Substitutions in a nanobody against an LptE family protein

The target, a bacterial LptE family protein: MLFLKKNNIWIIFLLPMFFSACGYKFTGGGSFPAGIRSVCVSTLENRTSETGAENIFTNDLIYEITRDNKAVLTAKDKADALLSGVIKSMSIETISRKSAHSSLSLERRVTVTVDLKLTDPDGRVIWSAKGVSAKEAYDVMPDKLATEQNRRNAISALSKRLAERLYARITDDF

The starting binder, a 113-residue nanobody: QVQLVESGGGLVQPGRSLRLSCAASGYTVSKSAMAWYRQAPGKQRELVASIFRPGVTMYADSVKGRFTISRDNGKNTVYLQMNSLKPEDTAVYYCNVGSKNYWGQGTQVTVSS

A model of the two together, with the target as the first chain:
């Protein structure tokens, strides 16, 4: 009763601590297999005639891993597993021809095929995917420079989509 | 139009250091991966070092612990610090933009006694 007339000591000091909890994470479906929390990525072996393809595809794999936060990228001697692979092929084919009145509307399709694996420090294969492919079409233009730019854009887009697909496969099984 | 200009190559004795620079125009070096490749006479061009967003680096096994890739976003420039140079490091060194596979004209590094 006498305590109510003071009404000065509301315990306000407890609430702020809970707002500083950064403790929720947004995880999409999946996780790295075998409880892996760290990975080392080695440059993909390039078996194609496209010099620089290894940098393109390795970079896009690295991007997927680092943006999704299911495992951290680290050095080989500190990693739970090594991610490695091979760019087996890159081929280009003509996929359409328009009527004679618009013969310059040719399309080409790039197809890339990759093998990928995770290995533990003892060299045992934890996970693998073989013959994973992606395709991207581009327009053939009258100007050769424009056609080359279309080809480079197609390979760049293909690489991003292939990296997304490979990453989804890596993280698909718990 | 993307232009990459490499510089800083030269003739040096084994055990010495060089720093290569790659100045970019028409492209922002912080927006994608950048890389250094090298090509020795009679060999295929090989990846030496890459730097990705958010600053993750990768190296060929032959240069790990000796070479360091870095970038200066203010100067739009990528560097390769090459320490403890060996005769087998002799090559033309090329800067590469990873996302679109653009190349510079290269700078010669020769390591010889």
């Amino acid at each position: 009763m006498l305590f109510l007339k003071k009404n000065n000591i509301w315990i306000i000091f407890l609430l702020p601590m809970f707002f500083s909890a950064c403790g929720y994470k947004f995880t999409g479906g999946g996780s790295f297999p075998a409880g892996i929390r760290s990975v080392c990525v080695s440059t993909l072996e390039n078996r194609t005639s496209e010099t620089g393809a290894e940098n393109i595809f390795t970079n896009d794999l690295i991007y997927e891993i680092t943006r999704d936060n299911k495992a951290v990228l680290t050095a080989k001697d500190k990693a739970d597993a090594l991610l490695s692979g091979v760019i087996k092929s890159m081929s280009i084919e003509t996929i359409s021809r328009k009527s004679a009145h618009s013969s310059l509307s040719l399309e080409r399709r790039v197809t890339v095929t990759v093998d990928l694996k995770l290995t533990d420090p003892d060299g045992r294969v934890i996970w693998s995917a073989k013959g994973v492919s992606a395709k991207e079409a581009y327009d053939v233009m009258p100007d050769k420079l424009a056609t080359e730019q279309n080809r480079r854009n197609a390979i760049s887009a293909l690489s991003k989509r292939l990296a997304e697909r490979l990453y989804a496969r890596i993280t698909d099984d718990f | 139009q993307v232009q990459l200009v490499e510089s800083g190559g030269g003739l040096v004795q084994p055990g010495r250091s060089l720093r290569l620079s790659c100045a970019a125009s028409g492209y922002t070096v912080s927006k994608s991966a950048m890389a250094w490749y090298r090509q020795a006479p009679g060999k295929q061009r090989e990846l030496v070092a890459s730097i990705f967003r958010p600053g993750v680096t990768m190296y060929a096994d032959s240069v790990k612990g000796r070479f360091t890739i870095s970038r200066d976003n203010g100067k739009n420039t990528v560097y390769l610090q090459m320490n403890s140079l060996k005769p087998e490091d002799t090559a033309v060194y090329y800067c590469n933009v990873g996302s679109k596979n653009y190349w510079g004209q290269g700078t010669q590094v020769t390591v010889s006694s």

Residues are numbered sequentially along each chain, not by an antibody scheme. Every structure and every effect on binding described here comes from computation, and none has been measured.

The site centres on the target helix carrying N55, T58, N59 and I62, which the binder meets with A33 of CDR1 and S50, F52 and M58 of CDR2. Framework residues Y37, R45 and W103 cover the target's adjoining loop at T51 and G52, while CDR3 reaches across to its helical residues R152, N153 and S156. Each design is made from the best one so far, the incumbent, and compared with it. All substitutions are in the binder.

1. P54Q/M58F changes CDR2, where P54 grazes target T66 and M58 lies against target S42, T43 and T58. Modeling suggests that the binder loses much of its affinity. No reliable pose emerges, so I cannot separate the loss of proline's backbone restraint from the arrival of a rigid ring.

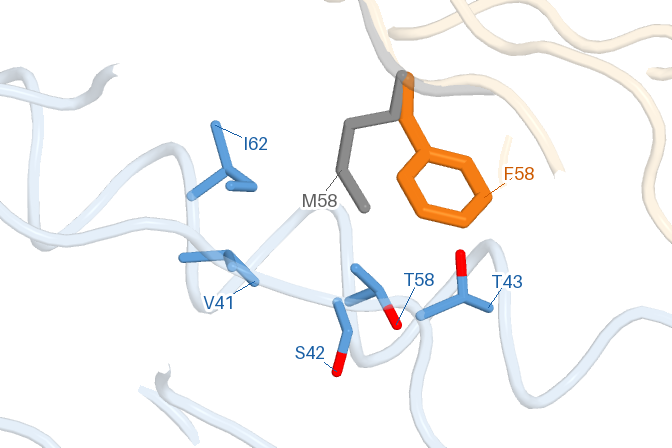
M58F overlaid on the earlier pose, with the old side chain gray, the new one orange, and target V41, S42, T43, T58 and I62 blue. In every panel, a dashed line is a polar contact in that particular model; some don't hold up in repeat predictions, and the text doesn't count them.

2. Y102W enlarges a CDR3 ring that rests on target R152. For this variant, predicted binding deteriorates. The tryptophan only brushes R152, and hydrogen bonds from binder N96 to target N55 and from binder K100 to R152 disappear. The larger ring may unsettle CDR3, outweighing some new packing by CDR2.

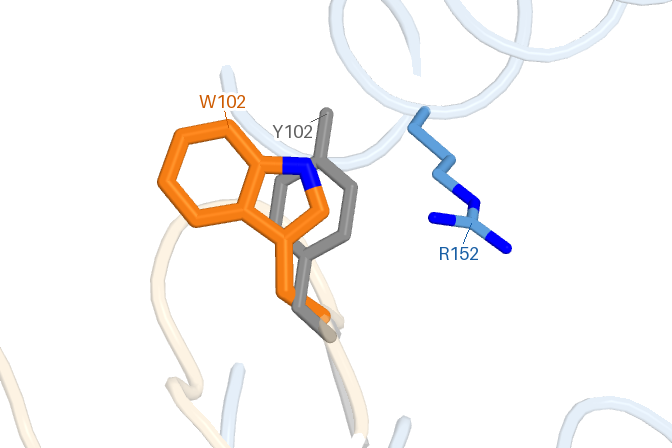
Y102W beside target R152.

3. S50D/F52M replaces a serine hydrogen-bonded to target N55 and a ring seated on target N59 and I62. Adding the pair is expected to make binding much weaker. The binder can no longer be placed with confidence. Burying a charge and giving up a flat packing surface are both plausible costs.

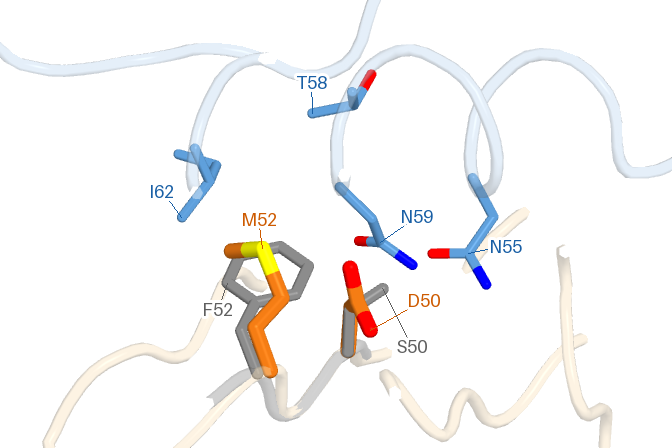
S50D/F52M overlaid on the earlier pose, with target N55, T58, N59 and I62.

4. F52Y/R53G adds a hydroxyl to that same ring and removes an arginine that skims target Y63. The way I read the prediction, this is a large loss for binding. There is no trustworthy complex to inspect, but the hydroxyl may lack room, or the glycine may loosen CDR2.

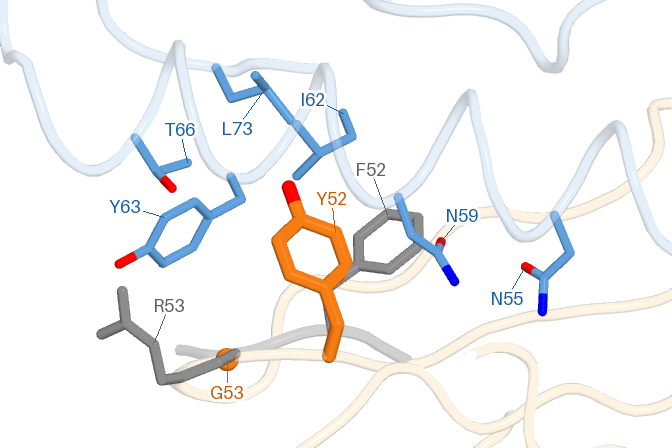
F52Y/R53G overlaid on the earlier pose, near target N59, I62, Y63 and T66.

5. G98R puts a long, charged side chain on a CDR3 glycine in light contact with target N55, I56 and N59. It is worth a look, because it severely impairs predicted binding. The model settles on no clear pose, and I suspect the loop runs too close to the helix to admit arginine.

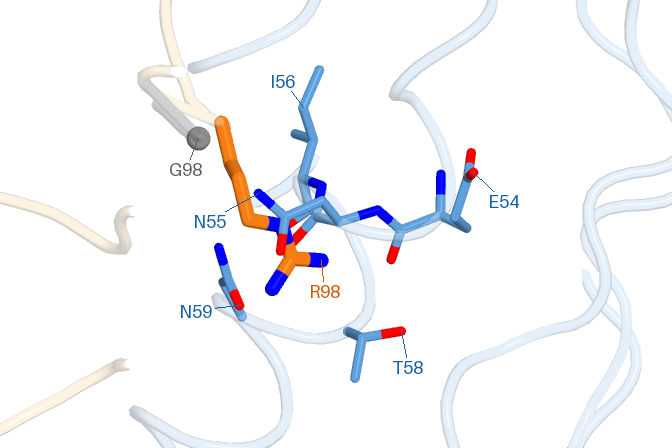
G98R overlaid on the earlier pose, with target E54, N55, I56, T58 and N59.

6. R53K keeps the positive charge on a side chain that just reaches target Y63. Modeling suggests that the binder loses affinity. The pose shifts, leaving the lysine near target D173, while binder Y37 comes off target E54 and binder M58 off target S42 and T58. Charge alone apparently does not reproduce what arginine does here.

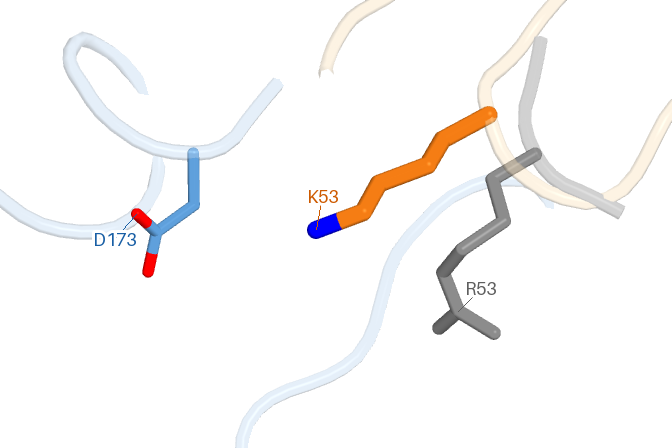
R53K near target D173, with the old binder overlaid on the new pose.

7. R53I/M58L puts branched hydrophobic residues in place of the arginine by target Y63 and the methionine on target S42, T43 and T58. For this variant, predicted binding improves greatly, and it becomes the incumbent. Both new side chains make only light contacts, I53 with target I62 and T66, and L58 with target V41, T43, T58 and I62. Binder F52 gains packing against target T58, and binder P54 against T66, although binder Y37 and N96 lose their hold on target N55. I infer that CDR2 sits better on the helix, but cannot credit either substitution alone.

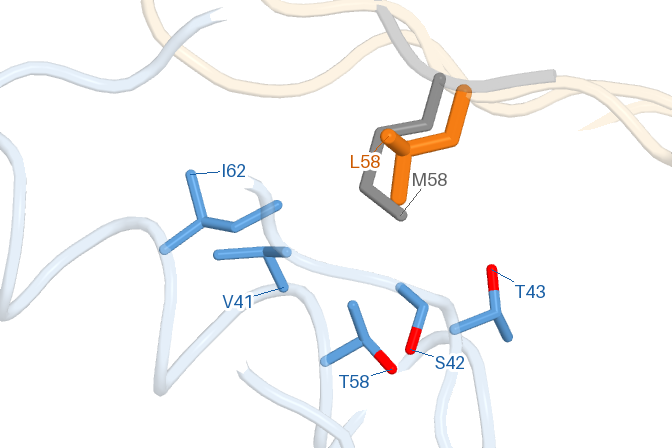
M58L among target V41, S42, T43, T58 and I62.

8. Y102W returns on the R53I/M58L background, where the tyrosine still leans on target R152. Adding it should leave modelled binding about the same, and it is not carried forward. This time the tryptophan keeps the R152 packing, though binder P54 eases off target T66. Its cost seems to depend on the surrounding interface, with no benefit in either setting.

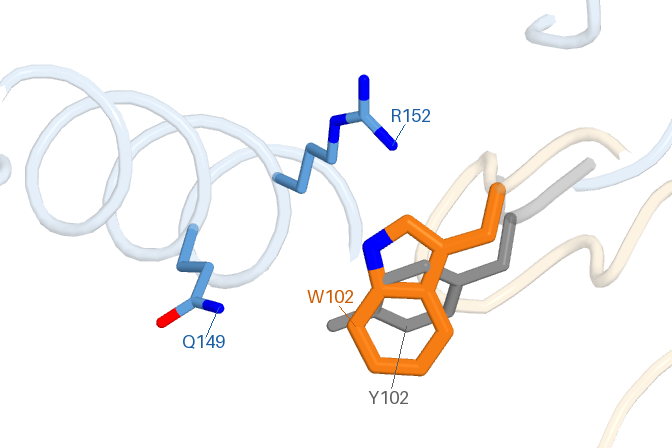
Y102W with target Q149 and R152.

9. P54Y/N101D replaces the proline on target T66 and a CDR3 asparagine that hydrogen-bonds to target E50 and the T51 backbone while touching target G52 and I56. As I see it, the pair is a heavy predicted loss for binding. No dependable pose remains. Aspartate would face E50 with a like charge and no side-chain donor, although the tyrosine could also be responsible.

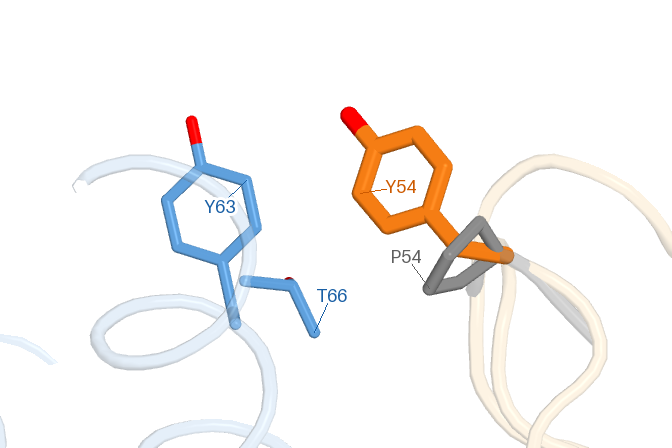
P54Y overlaid on the earlier pose, with target Y63 and T66.

10. F52I swaps the ring lying across target T58, N59 and I62 for a smaller, branched side chain. It deserves a look, because it sharply impairs computed binding. The binder's placement becomes uncertain. Since isoleucine is also hydrophobic, the ring's reach and flat shape are probably what matter.

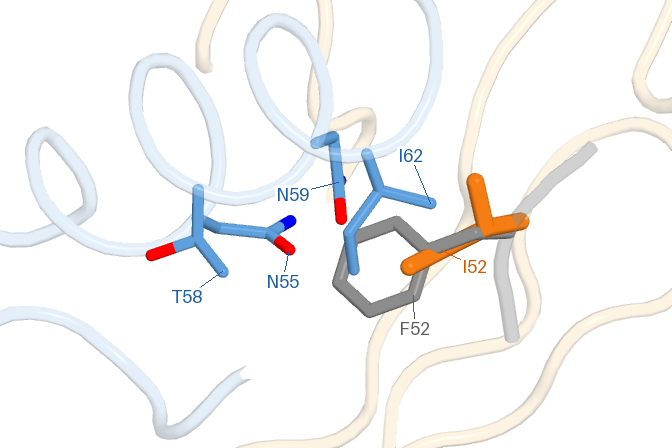
F52I with target N55, T58, N59 and I62.

11. S99D adds a negative charge in CDR3, where the serine has a backbone hydrogen bond with target S156. Modeling suggests that the binder gains affinity, and S99D joins R53I/M58L in the incumbent. The aspartate hydrogen-bonds to S156, binder I53 gains a backbone hydrogen bond to target N59, and binder N96 recovers its bond to target N55. Binder K100 also settles against target R152, while binder N101 loses packing on target I56. The carboxylate may anchor the loop better, perhaps helped by the positive charge of nearby target K160.

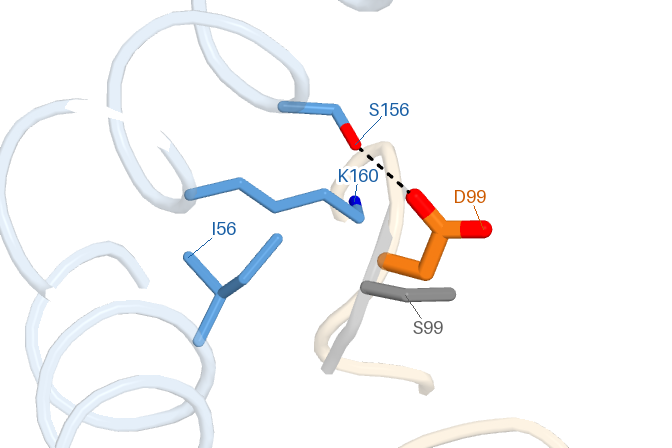
S99D with target I56, S156 and K160.

12. N101S shortens the asparagine that bonds to target E50 and the T51 backbone and now also has a backbone hydrogen bond with target R152. For this variant, computed binding deteriorates steeply. Serine is left in only glancing contact with those partners, and the interactions just gained by binder I53, N96 and K100 vanish. The amide likely has the length and donors to tie CDR3 to the target loop, steadying contacts well beyond itself.

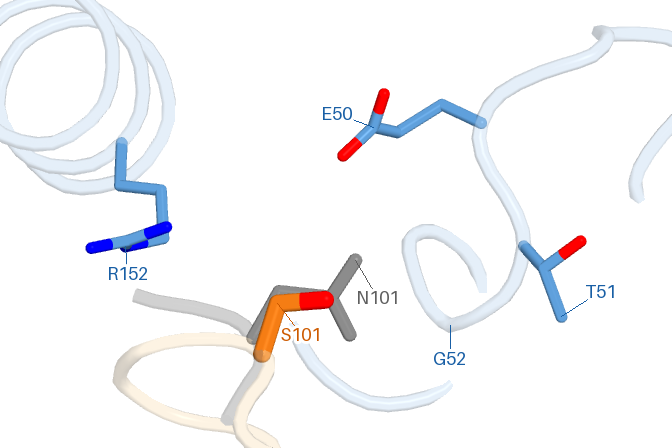
N101S with target E50, T51, G52 and R152.

13. G98D introduces a short acidic side chain where the glycine skirts target N55 and I56. Adding it is predicted to make binding far weaker. No convincing pose is found. With both charges faring badly here, lack of space or a need for glycine's backbone freedom is the likelier explanation.

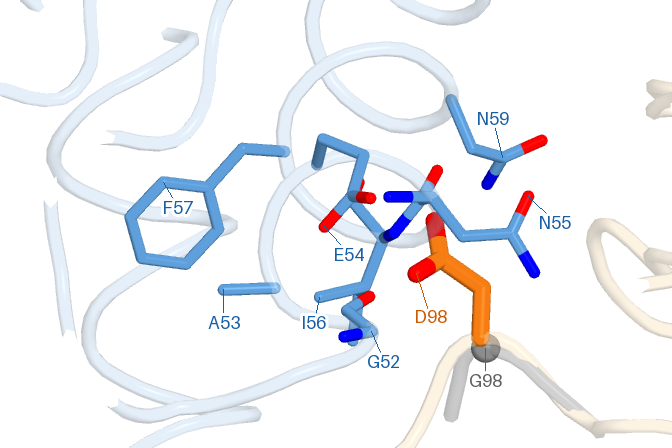
G98D overlaid on the earlier pose, near target G52, N55, I56 and N59.

14. G98M/N101L puts hydrophobic side chains at that glycine and at the asparagine bonded to target E50, T51 and R152. To my eye, the prediction is a major loss for binding. The complex is too uncertain to read contacts from. Leucine cannot make the amide's hydrogen bonds and methionine may crowd the helix, so either could suffice.

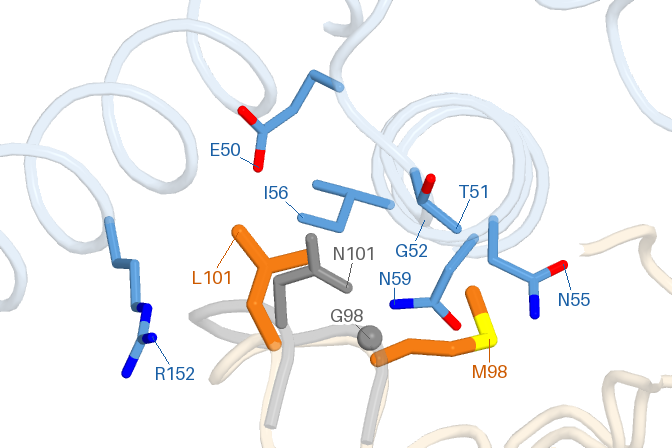
G98M/N101L with target E50, T51, N55, I56 and R152.

15. I53L/D99I alters the isoleucine that rests on target N59 and shares a backbone hydrogen bond with it, along with the aspartate bonded to target S156. The pair merits a look, because it greatly impairs modelled binding. L53 merely grazes target N59 and I62, and I99 target I56, N59 and S156. Neither hydrogen bond survives, and binder V56 and N96 let go of target L73 and N55, respectively. Lost polar anchoring is a reasonable guess, though the substitutions cannot be separated.

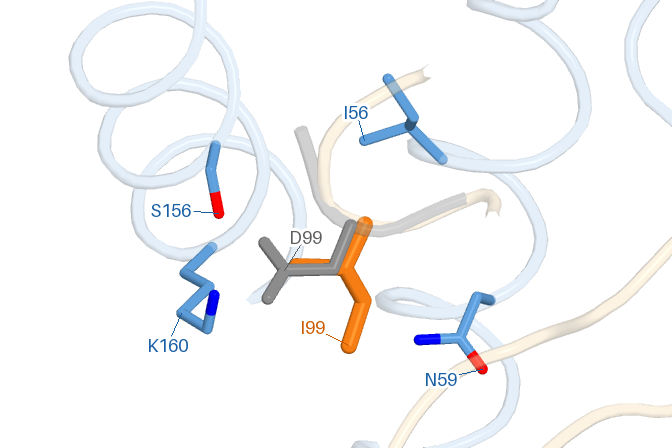
D99I with target I56, N59, S156 and K160.

16. A33P changes the CDR1 alanine that sits against target N59. Modeling suggests that affinity for the target falls. Proline still sits against N59 and nothing else is gained or lost, so the contacts do not explain the result.

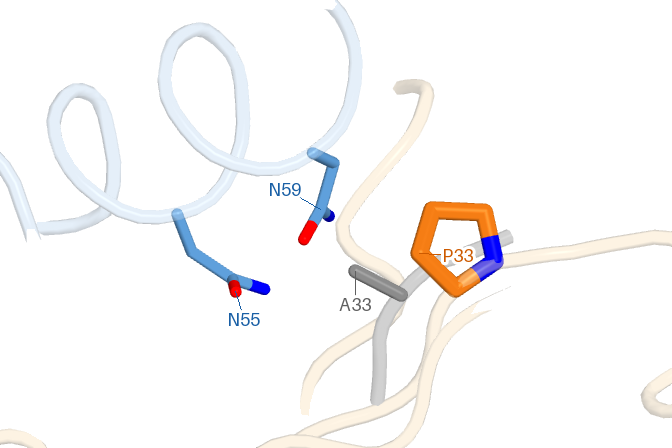
A33P with target N55 and N59.

17. V56S puts a small polar residue where a CDR2 valine nestles against target I62 and L73. For this variant, binding is expected to deteriorate badly. The binder has no well-defined position, probably because serine cannot cover this hydrophobic patch as valine's methyl groups do.

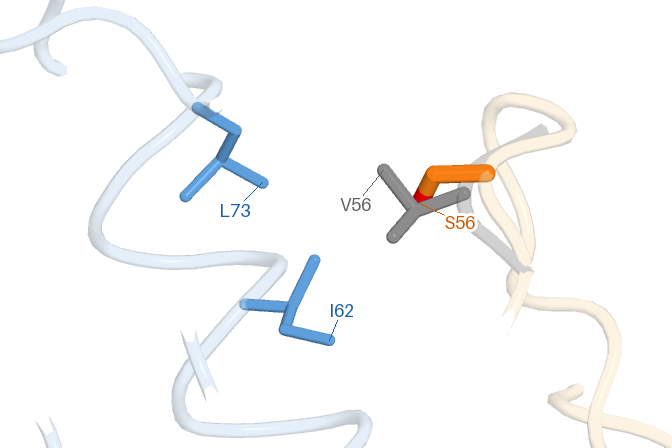
V56S overlaid on the earlier pose, with target I62 and L73.

18. G98R is now made on the R53I/M58L/S99D background, with the glycine still just touching target N55 and I56. Adding it should make predicted binding much weaker. Again no credible pose appears, which suggests that the changes elsewhere have opened no room here.

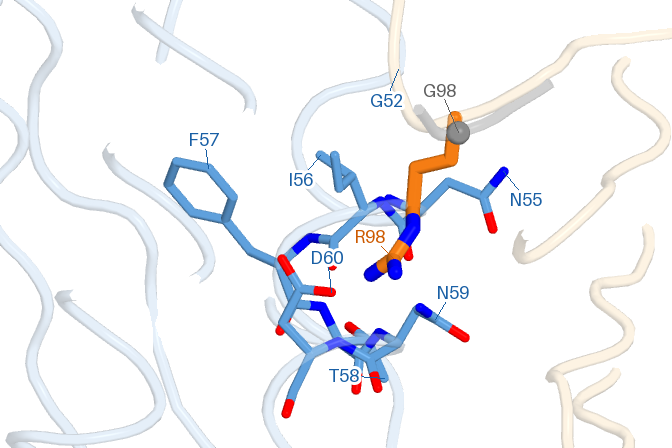
G98R overlaid on the earlier pose, near target N55, I56, N59 and D60.

The best design overall is R53I/M58L/S99D, which has a confidently modelled interface and is predicted to bind far better than the start.

Its sequence: QVQLVESGGGLVQPGRSLRLSCAASGYTVSKSAMAWYRQAPGKQRELVASIFIPGVTLYADSVKGRFTISRDNGKNTVYLQMNSLKPEDTAVYYCNVGDKNYWGQGTQVTVSS

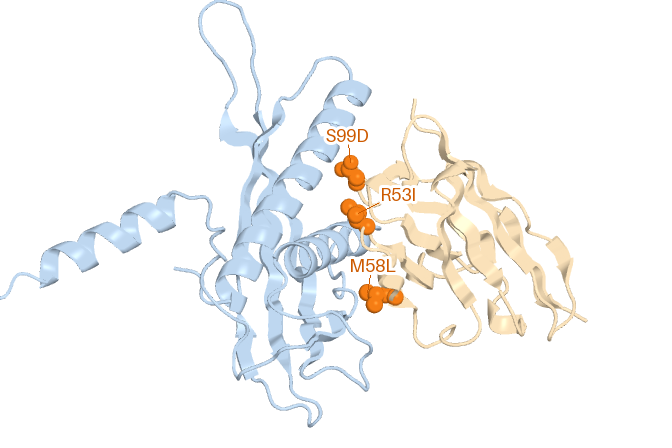
The whole final complex, with the target pale blue, the binder pale orange, and the side chains of R53I, M58L and S99D as orange spheres.

Along the target helix from T58 to T66 and at neighbouring L73, the predictions favor a hydrophobic, closely fitting CDR2. The clearest cases are binder F52, where isoleucine does not replace the ring, and V56, where serine does not replace the nonpolar side chain. Binder I53 and L58 are favored as a pair. Binder P54 and S50, the latter bonded to target N55, are sensible to keep, though neither is changed alone.

Toward the target's E50 loop and its R152 to S156 stretch, the predictions favor well-placed polar groups in CDR3: an amide at binder position 101 for target E50 and T51, and aspartate at binder position 99 for target S156. Binder position 98 is best left as glycine. They disfavor adding a side chain there, shortening N101, lysine at 53 and proline at 33, and they give no reason to enlarge Y102.